# Reshaping an antibody against a Pseudomonas LuxR-type domain

The surface this antibody Fv covers is built from several short helices, a connecting loop and a strand near the start of the target's chain. It belongs to an HTH luxR-type domain-containing protein from Pseudomonas, and it mixes charged side chains, hydrophobic ones and exposed backbone.

The target sequence: MNIATITAGNWAGSLGRGLAPRELEATLYAANDLTAKEIARLMGITPGAVSKRLDDAKFKLGVRSIRGLVMEAFKRGLIHTFTPDPQQQNSDCEGVFLA

The starting antibody: VH: EVQLQESGPSLVKPSQTLSLTCSVTGDSDDDYEWSWIRKFPGNKLEYMGYIDGEGDIGYHPSLKSRISITRDTSKNQYYLQLNSVTTEDTATYYCARLSDDYWGQGTSVTVSS VL: DIVLTQSPATLSVTPGDSVSLSCRASQSIINNLHWYQQKSHESPRLLIKYASTLESGIPSRFSGSGSGTDFTLSINSVETEDFGMYFCQQRRSRLRTFGGGTKLEIK

This is the structural model for those sequences.
């Protein structure tokens, strides 16, 4: 019954790989550079609830900041870029990006 | 396990106030946003407004002068008031927790003389 | 406010046909477009969340695509239980808006 992935903008995330569904969802929106208030609006929960989910995700991944959370989730393969075009990734100094 | 149920009058006279209650069982968490939505006879849905556990509220602009959404956390109930109703307010009214797709069964309200 | 325009208003099909329903937003909503089904005398039911993610328990003949302003719900091989109303909803703002709906009816 597990849903394999969810998508938010240019990012996709894998369910069942260490983050709870709402933690993963909030992390994907943070990867789209949204604030907790904007994320709350999208998820239909309170900004306080978003902050709790992000804090839990940070704790689970051993990081201290939202930037750290997104980078560590990407590094572990919990989230990845979603592109409609199979263009190649750029160099390490630019990281992963979508066309 | 979460259940929502709308209750209130099925018939309201024009110019009166429509008052509806959404009763929630199976969850008392303050993390959620709760919405009121109505469906008109022509199968059109209108998002009326919301209230969340932090007390934030928002109303559809067309209803802003007539609508009030409130809550009683001790009873786990959410309330809709719509003042000065007209026949155009005849609809089925739903409460919903949209974040995880819980809806009440809806309550049909007719505004008629 | 964000206006969602659904087309067509009505779609008459025979079971087994494949169909696509359109929803267009007045401004970008990223992927915050959700699809609901509502059958007669029932509450709305979520089918697709975030433009393309199938809700748990929804048959795989339903799929969603699009981002930004232009979104599509596809039903591969319509079944008799699929007839009813289909609504798109945006969640970019807490003042959610619905599209005008598409009625899927038997030909």
């Amino acid at each position: 019954m597990n849903i394999a992935t969810i998508t938010a903008g240019n990012w996709a995330g894998s369910l069942g790989r260490g983050l709870a569904p709402r933690e993963l969802e909030a992390t994907l929106y943070a990867a789209n550079d949204l604030t907790a208030k904007e994320i709350a609006r999208l998820m239909g929960i309170t900004p306080g609830a978003v902050s709790k989910r992000l804090d839990d995700a940070k704790f689970k991944l051993g990081v201290r900041s939202i930037r750290g959370l997104v980078m560590e989730a990407f590094k572990r393969g919990l989230i990845h870029t979603f592109t409609p075009d199979p263009q190649q990734q750029n160099s390490d100094c630019e990281g992963v990006f979508l066309a | 396990e979460v259940q929502l149920q709308e209750s209130g009058p099925s018939l309201v006279k024009p110019s009166q106030t429509l008052s509806l209650t959404c009763s929630v069982t199976g969850d008392s968490d303050d993390d959620y946003e709760w919405s009121w939505i109505r469906k008109f006879p022509g199968n059109k849905l209108e998002y009326m407004g919301y209230i969340d556990g932090e007390g934030d509220i928002g109303y559809h602009p067309s209803l802003k002068s007539r609508i009030s959404i409130t809550r009683d956390t001790s009873k786990n109930q959410y309330y809709l008031q719509l003042n000065s109703v007209t026949t155009e307010d005849t609809a089925t009214y739903y409460c919903a927790r949209l974040s995880d797709d819980y809806w009440g069964q809806g309550t049909s309200v007719t505004v008629s003389s | 406010d964000i206006v969602l325009t659904q087309s067509p208003a009505t779609l008459s099909v025979t079971p087994g046909d494949s169909v696509s329903l359109s929803c267009r937003a007045s401004q970008s909503i990223i992927n915050n477009l959700h699809w609901y089904q509502q059958k007669s005398h029932e509450s709305p039911r979520l089918l697709i969340k975030y433009a393309s993610t199938l809700e748990s328990g929804i048959p795989s003949r339903f799929s969603g695509s699009g981002s930004g302003t232009d979104f599509t719900l596809s039903i591969n091989s319509v079944e008799t239980e699929d007839f009813g109303m289909y609504f798109c909803q945006q969640r970019r703002s807490r003042l959610r808006t619905f599209g005008g709906g598409t009625k899927l009816e038997i030909k």

Residues are numbered sequentially along each chain, with no antibody numbering scheme. Antibody residues carry the label VH or VL, and unlabelled residues belong to the target. At the start, VH lay over the Gly44–Thr46 loop and reached Arg22 and Arg53, while VL met Arg41, Leu42, Glu25, Tyr29 and Thr7.

All the structures here were computed, and every outcome was judged from the modelled interface, with nothing measured. Each step applied one or more replacements to the working design, the best one up to that point, and was compared with it.

Step 1. VH D52Q + VL Y50R was predicted to be harmful. VH Asp52, in CDR-H2, had rested against Thr46, and VL Tyr50, in CDR-L2, had hydrogen-bonded to Glu25 while lying against it and Tyr29. An arginine near Glu25 might sound attractive, but the variant could not be placed reliably on the target. With no new contacts to inspect, the damage could not be traced to either replacement, and both were dropped.

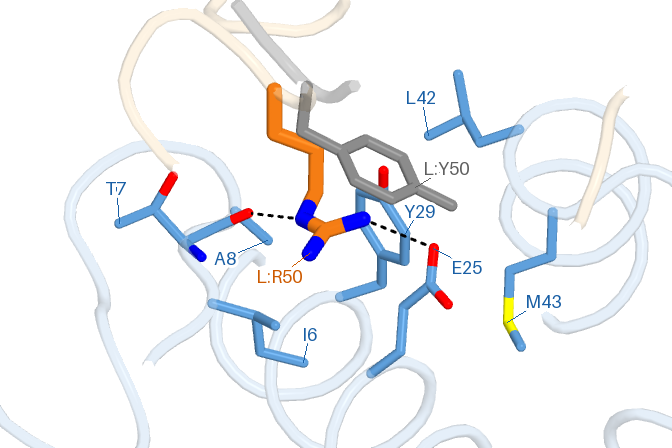
VL Y50R near Thr7, Glu25 and Tyr29, with the old side chain in gray, the new one in orange and the target's residues in blue. The close-ups each come from a single predicted structure, whose polar contacts are dashed; the text goes by what most predictions agree on, which may be fewer bonds.

Step 2. VH D52V + VH E54N + VL N32M was predicted to do harm. VH Asp52 and VH Glu54 had both leaned on Thr46, with the glutamate hydrogen-bonding to it and to the backbone of Gly48. VL Asn32 had touched Leu42. The shorter asparagine at VH 54 may have been unable to reach the same partners, but no dependable complex emerged to check that idea. The starting design stayed.

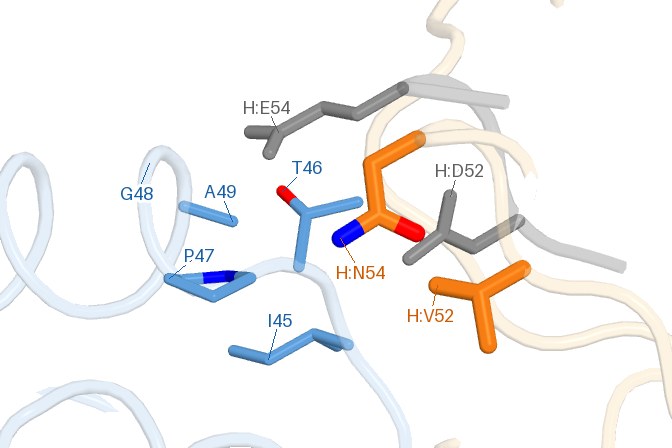
VH E54N and VH D52V beside the target stretch from Ile45 to Ala49.

Step 3. VH E33L, on its own, came out as harmful in the prediction. VH Glu33, in CDR-H1, had sat against Gly44 and shared a backbone-to-backbone hydrogen bond with it. Leucine has the same backbone, yet the model no longer settled on a trustworthy arrangement. This suggested that the glutamate side chain itself mattered, perhaps for its charge on a face carrying several arginines, and it was retained.

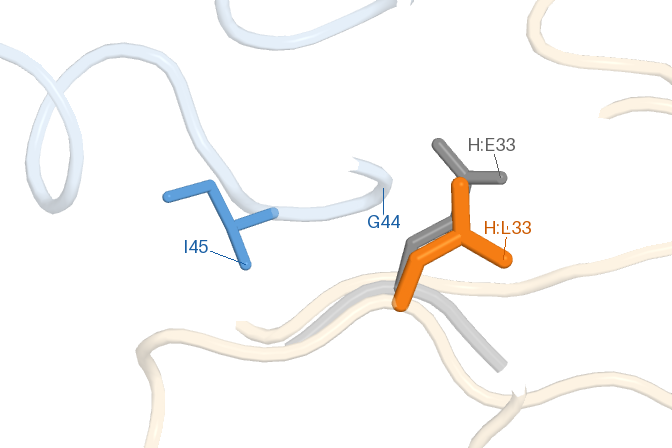
VH E33L next to Gly44 and Ile45.

Step 4. VL N32L + VL Y50N + VL T53D was predicted to be very helpful. VL Leu32 kept the contact with Leu42, now pairing one hydrophobic side chain with another. VL Asn50 gave up the tyrosine's contact with Glu25 and hydrogen-bonded to Tyr29 and the Thr7 backbone. Where VL Thr53 had only grazed the strand, VL Asp53 lay against Ile6 and Thr7 and hydrogen-bonded to the latter's side chain and backbone.

The antibody also shifted on the target. VL Asn31 gained a hydrogen bond to the Thr7 side chain, VL Arg91 gained one to the Leu42 backbone, and VL Lys49 formed a salt bridge with Glu25, while VH Asp31 lost its bridge to Arg53. Small polar side chains seemed well suited to the strand's exposed hydrogen-bonding groups, although the credit belonged to the set as a whole. All three replacements entered the working design.

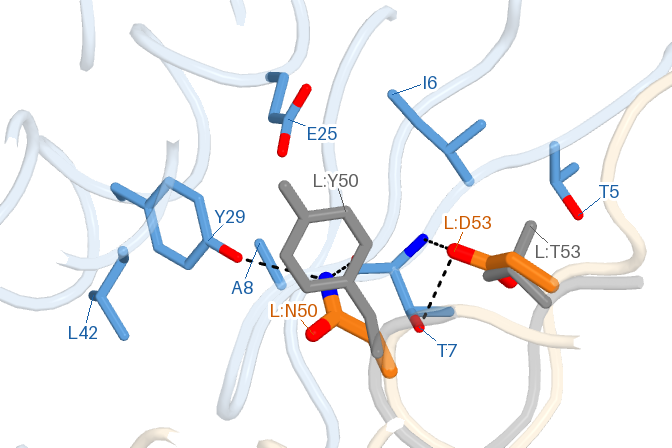
VL Y50N and VL T53D with Ile6, Thr7, Glu25 and Tyr29.

Step 5. The prediction for VH Y32T + VH D52E was that it would be very harmful. VH Thr32 found a hydrogen bond to the Gly44 backbone but lost the tyrosine's packing against Ile45. VH Glu52 touched Thr46 much as the aspartate had. Uncovering Ile45 was the more visible cost, though the longer acid at VH 52 could also have contributed. Neither replacement was kept.

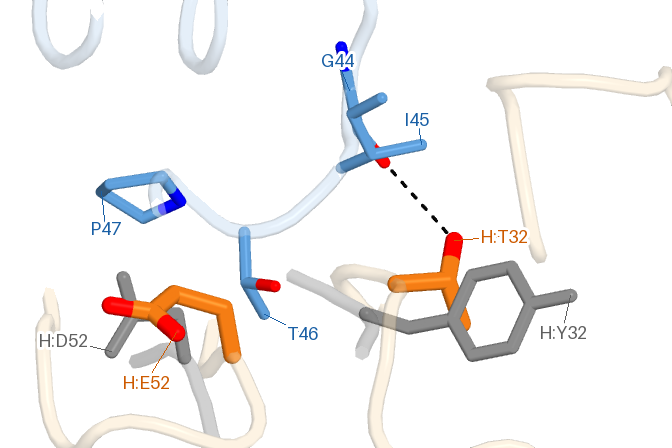
VH Y32T and VH D52E along Gly44, Ile45, Thr46 and Pro47.

Step 6. VL S52T + VL R96T was predicted to be helpful. VL position 52 stayed at the fringe of Thr7. In CDR-L3, VL Arg96 had hydrogen-bonded to the Arg41 backbone, but in doing so it held a positive charge near another. The threonine hardly reached Arg41, and VL Arg91 picked up a bond to that backbone instead. Relief of charge repulsion was a plausible explanation, though it was not tested separately. Both replacements were carried forward.

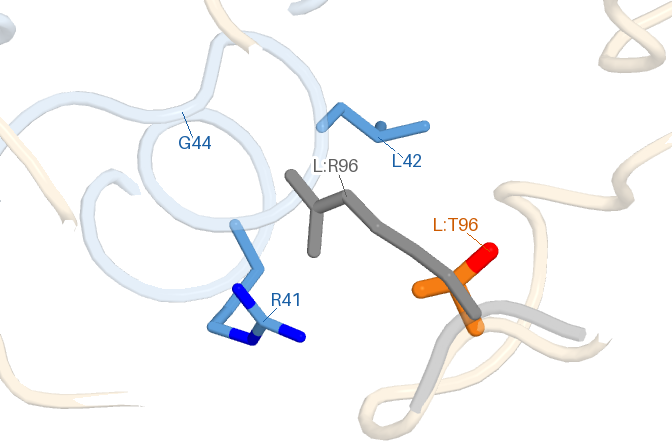
VL R96T near Arg41, Leu42 and Gly44.

Step 7. VH D30T + VL D53T proved very harmful in the model. VH position 30 only brushed Thr46, before and after. Returning VL 53 to threonine removed the packing on Ile6 and Thr7 and the hydrogen bonds to Thr7. That loss was the likelier cause, although VH also gave up a negative charge. The working design kept both aspartates.

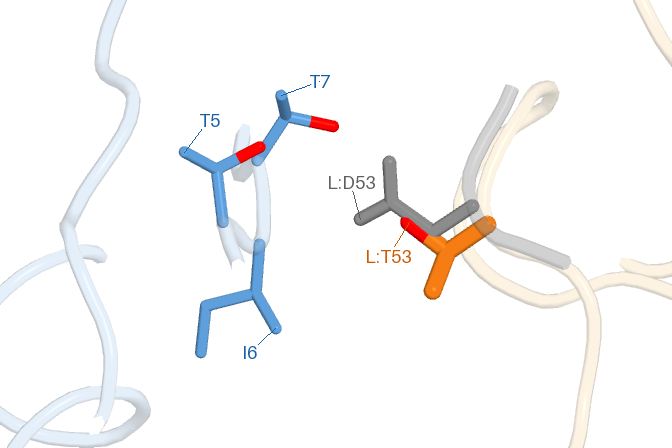
VL D53T beside Thr5, Ile6 and Thr7.

Step 8. VH Y32R + VL L32M + VL N50H was also predicted to be very harmful. The VL contacts looked reasonable: VL Met32 touched Tyr29 as well as Leu42, and VL His50 preserved the asparagine's hydrogen bonds while adding packing. VH Arg32, however, left Ile45 and brought its positive charge close to Arg22, and VH Asp31 lost a salt bridge to Lys52. Repulsion and lost packing may have outweighed anything gained in VL, and the set was discarded.

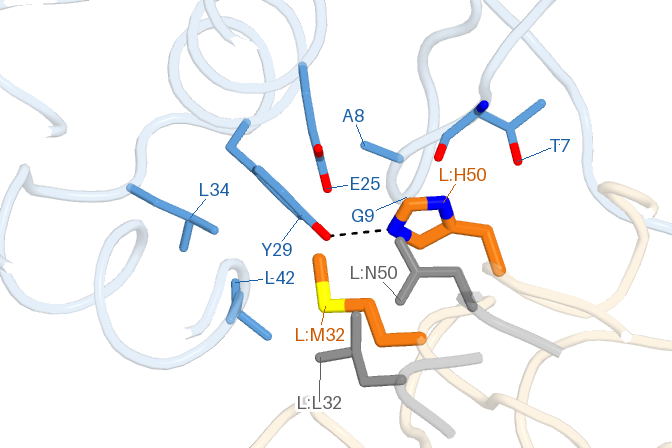
VL N50H and VL L32M among Thr7, Tyr29 and Leu42.

Step 9. VH G58D + VL S93G was predicted to help. Neither position, in CDR-H2 and CDR-L3 respectively, touched the target consistently before or after, so direct contacts did not explain the gain. Elsewhere, VH Ser99 gained hydrogen bonds to Arg22 and the Met43 backbone, and VL Asn31 touched Pro84, while VL Arg91 and VL Arg94 lost hydrogen bonds with Arg41. A change in loop shape or overall charge might have been responsible. Both replacements joined the working design.

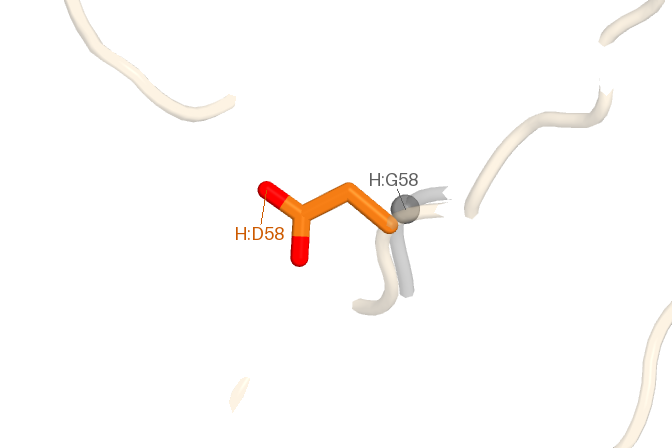
VH G58D, with no target residue near enough to be drawn.

Step 10. For VH Y32I + VL R91Q, the predicted effect was very harmful. VH Tyr32 had covered Ile45, and VL Arg91 had lain against Leu42 while hydrogen-bonding to its backbone. Isoleucine is hydrophobic and glutamine can donate hydrogen bonds, but each is shorter than the residue it replaced. The variant had no reliable modelled position on the target, which left the cause open, and it was set aside.

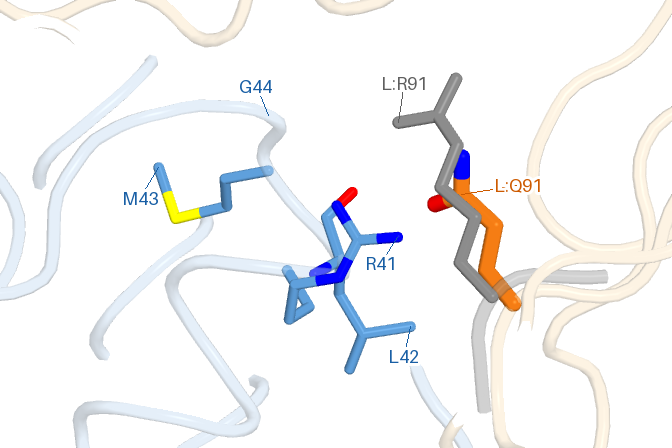
VL R91Q facing Arg41, Leu42, Met43 and Gly44.

Step 11. VL I30M was predicted to be helpful. In CDR-L1, VL Ile30 had touched Gly9, and methionine held that contact while extending to Leu34. Its longer, unbranched side chain probably let it reach hydrophobic surface that isoleucine could not. Since it came alone, the gain could be assigned to this replacement, which was adopted.

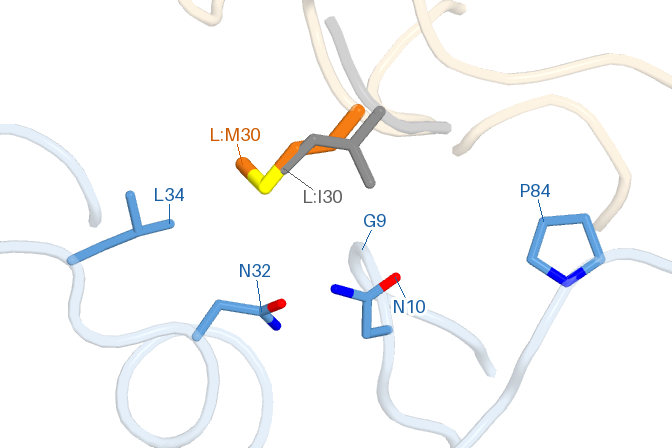
VL I30M near Gly9, Leu34 and Pro84.

Step 12. VH S99G + VL R92H was predicted to be harmless, leaving things about level. VH Ser99, in CDR-H3, had hydrogen-bonded to Arg22 and the Met43 backbone and rested on Gly44, all of which glycine merely skimmed. VL His92 gave up the arginine's salt bridge with Glu38, and VL Met30 slipped off Leu34. The contacts did not explain why so much could go at no clear cost. With nothing gained, the working design stood.

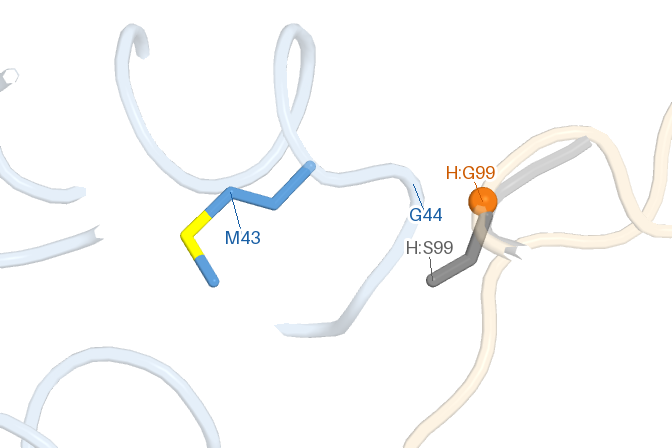
VH S99G near Met43 and Gly44, with the earlier binder overlaid on the new pose.

Step 13. VH S99Y was likewise harmless in the prediction, with no clear change. The tyrosine kept hydrogen bonds to Arg22, added one to Arg53 and spread over Arg22, Met43, Gly44 and Ile45, while the serine's bond to the Met43 backbone disappeared. With both glycine and tyrosine tolerated, this position appeared permissive, and extra contacts did not automatically make a better design. Serine remained.

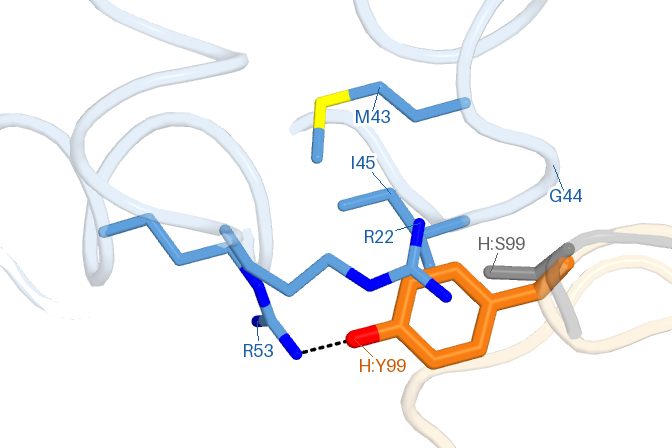
VH S99Y among Arg22, Met43, Gly44, Ile45 and Arg53.

Step 14. Predictions marked VL N31S + VL D53V as very harmful. VL Asn31 had hydrogen-bonded to Thr7 and the Gly9 backbone, whereas the shorter serine scarcely met Gly9. VL Val53, which has no polar side-chain group, lost the aspartate's hold on Ile6 and Thr7. VL Met30 also came away from Leu34. As in step 7, loosening the polar contacts along the strand seemed costly, and the pair was dropped.

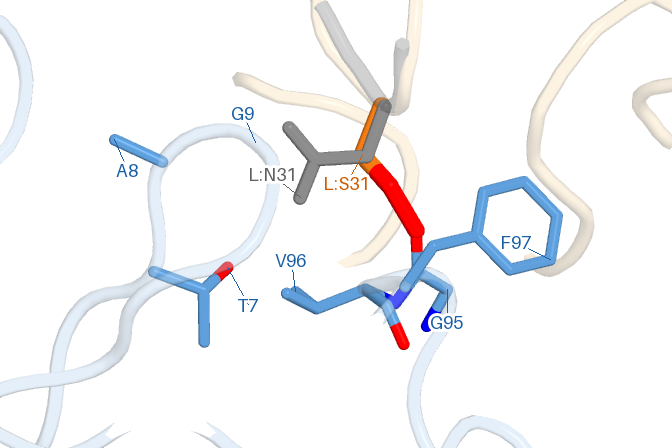
VL N31S beside Thr7, Ala8 and Gly9.

Step 15. VL K49D + VL R91G was predicted to be very harmful. VL Lys49, a framework residue, had formed a salt bridge with Glu25 despite sitting near Arg22, and aspartate put a negative charge beside that glutamate. VL Gly91 lost the arginine's packing and hydrogen bond at Leu42. The hydrogen bonds from the VH Ser99 side chain went too, as did VL Met30's contact with Leu34. Either replacement could have done the damage, and neither was kept.

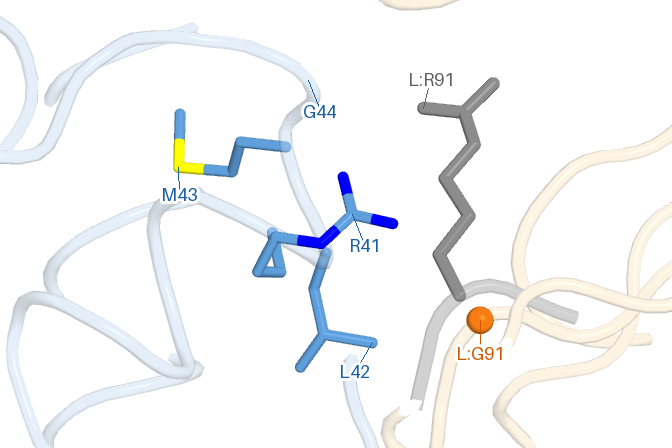
VL R91G opposite Arg41, Leu42, Met43 and Gly44.

Step 16. VH D100N + VL K49S was expected from the model to be harmful. VH position 100 had little contact with Arg22 as either residue, while VL Ser49 had no lasting contact with the target. Losing the Glu25 salt bridge probably cost more than was gained by easing repulsion with Arg22, though neutralizing VH Asp100 may have mattered too. The working design was unchanged.

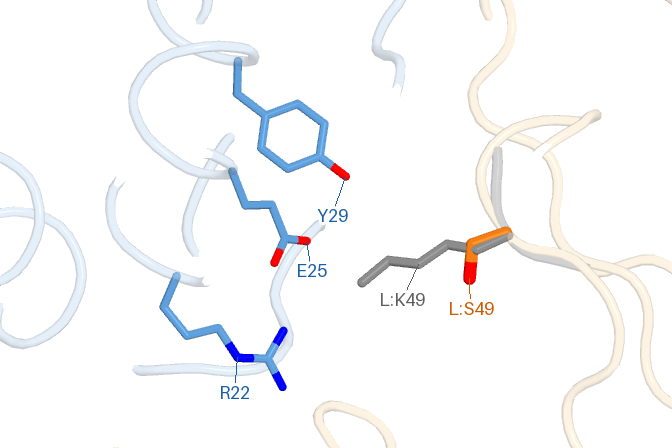
VL K49S near Arg22, Glu25 and Tyr29.

The best design overall was the one reached in step 11, predicted to be a large improvement on the start, with a confidently modelled interface. It carried VH G58D and VL I30M + N32L + Y50N + S52T + T53D + S93G + R96T.

Its sequence: VH: EVQLQESGPSLVKPSQTLSLTCSVTGDSDDDYEWSWIRKFPGNKLEYMGYIDGEGDIDYHPSLKSRISITRDTSKNQYYLQLNSVTTEDTATYYCARLSDDYWGQGTSVTVSS VL: DIVLTQSPATLSVTPGDSVSLSCRASQSIMNLLHWYQQKSHESPRLLIKNATDLESGIPSRFSGSGSGTDFTLSINSVETEDFGMYFCQQRRGRLTTFGGGTKLEIK

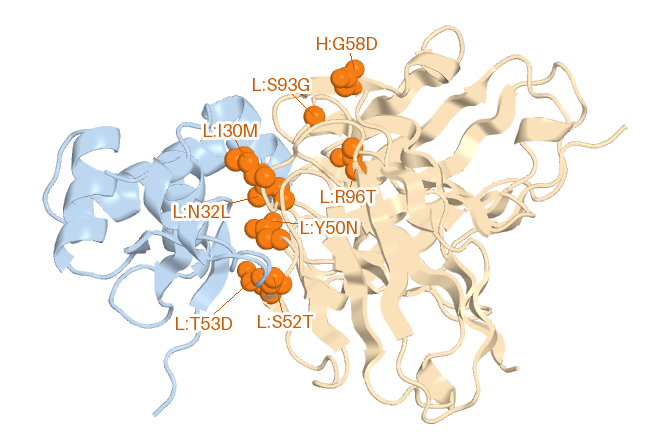
The whole final complex, with the target in pale blue, the binder in pale orange and the side chains that differ from the start as orange spheres.

What the predictions favored on this target was, first, a polar grip on the strand around Thr7, supplied by VL Asn31, VL Asn50 and VL Asp53. Beside it they favored hydrophobic side chains, with VL Met30 reaching Leu34 and VL Leu32 against Leu42. The long VL Arg91 bonded to the Leu42 backbone, and the positive VL Lys49 paired with Glu25.

Along the Gly44–Thr46 loop, the favored arrangement was an aromatic VH Tyr32 over Ile45, surrounded by acids. In the final model, VH Asp31 and VH Glu33 bonded to the loop's backbone and formed salt bridges with Arg53 and Arg41 respectively, while VH Asp52 and VH Glu54 met Thr46. VH 99 left room for variation.

The predictions argued against leucine at VH 33, threonine or valine at VL 53, trading away VH Tyr32, VL Arg91 or VL Lys49, and adding positive charge near Arg22 or keeping it at VL 96 beside Arg41. Apart from VH 33, those warnings came from combined replacements, so they are best treated as leads to test one at a time.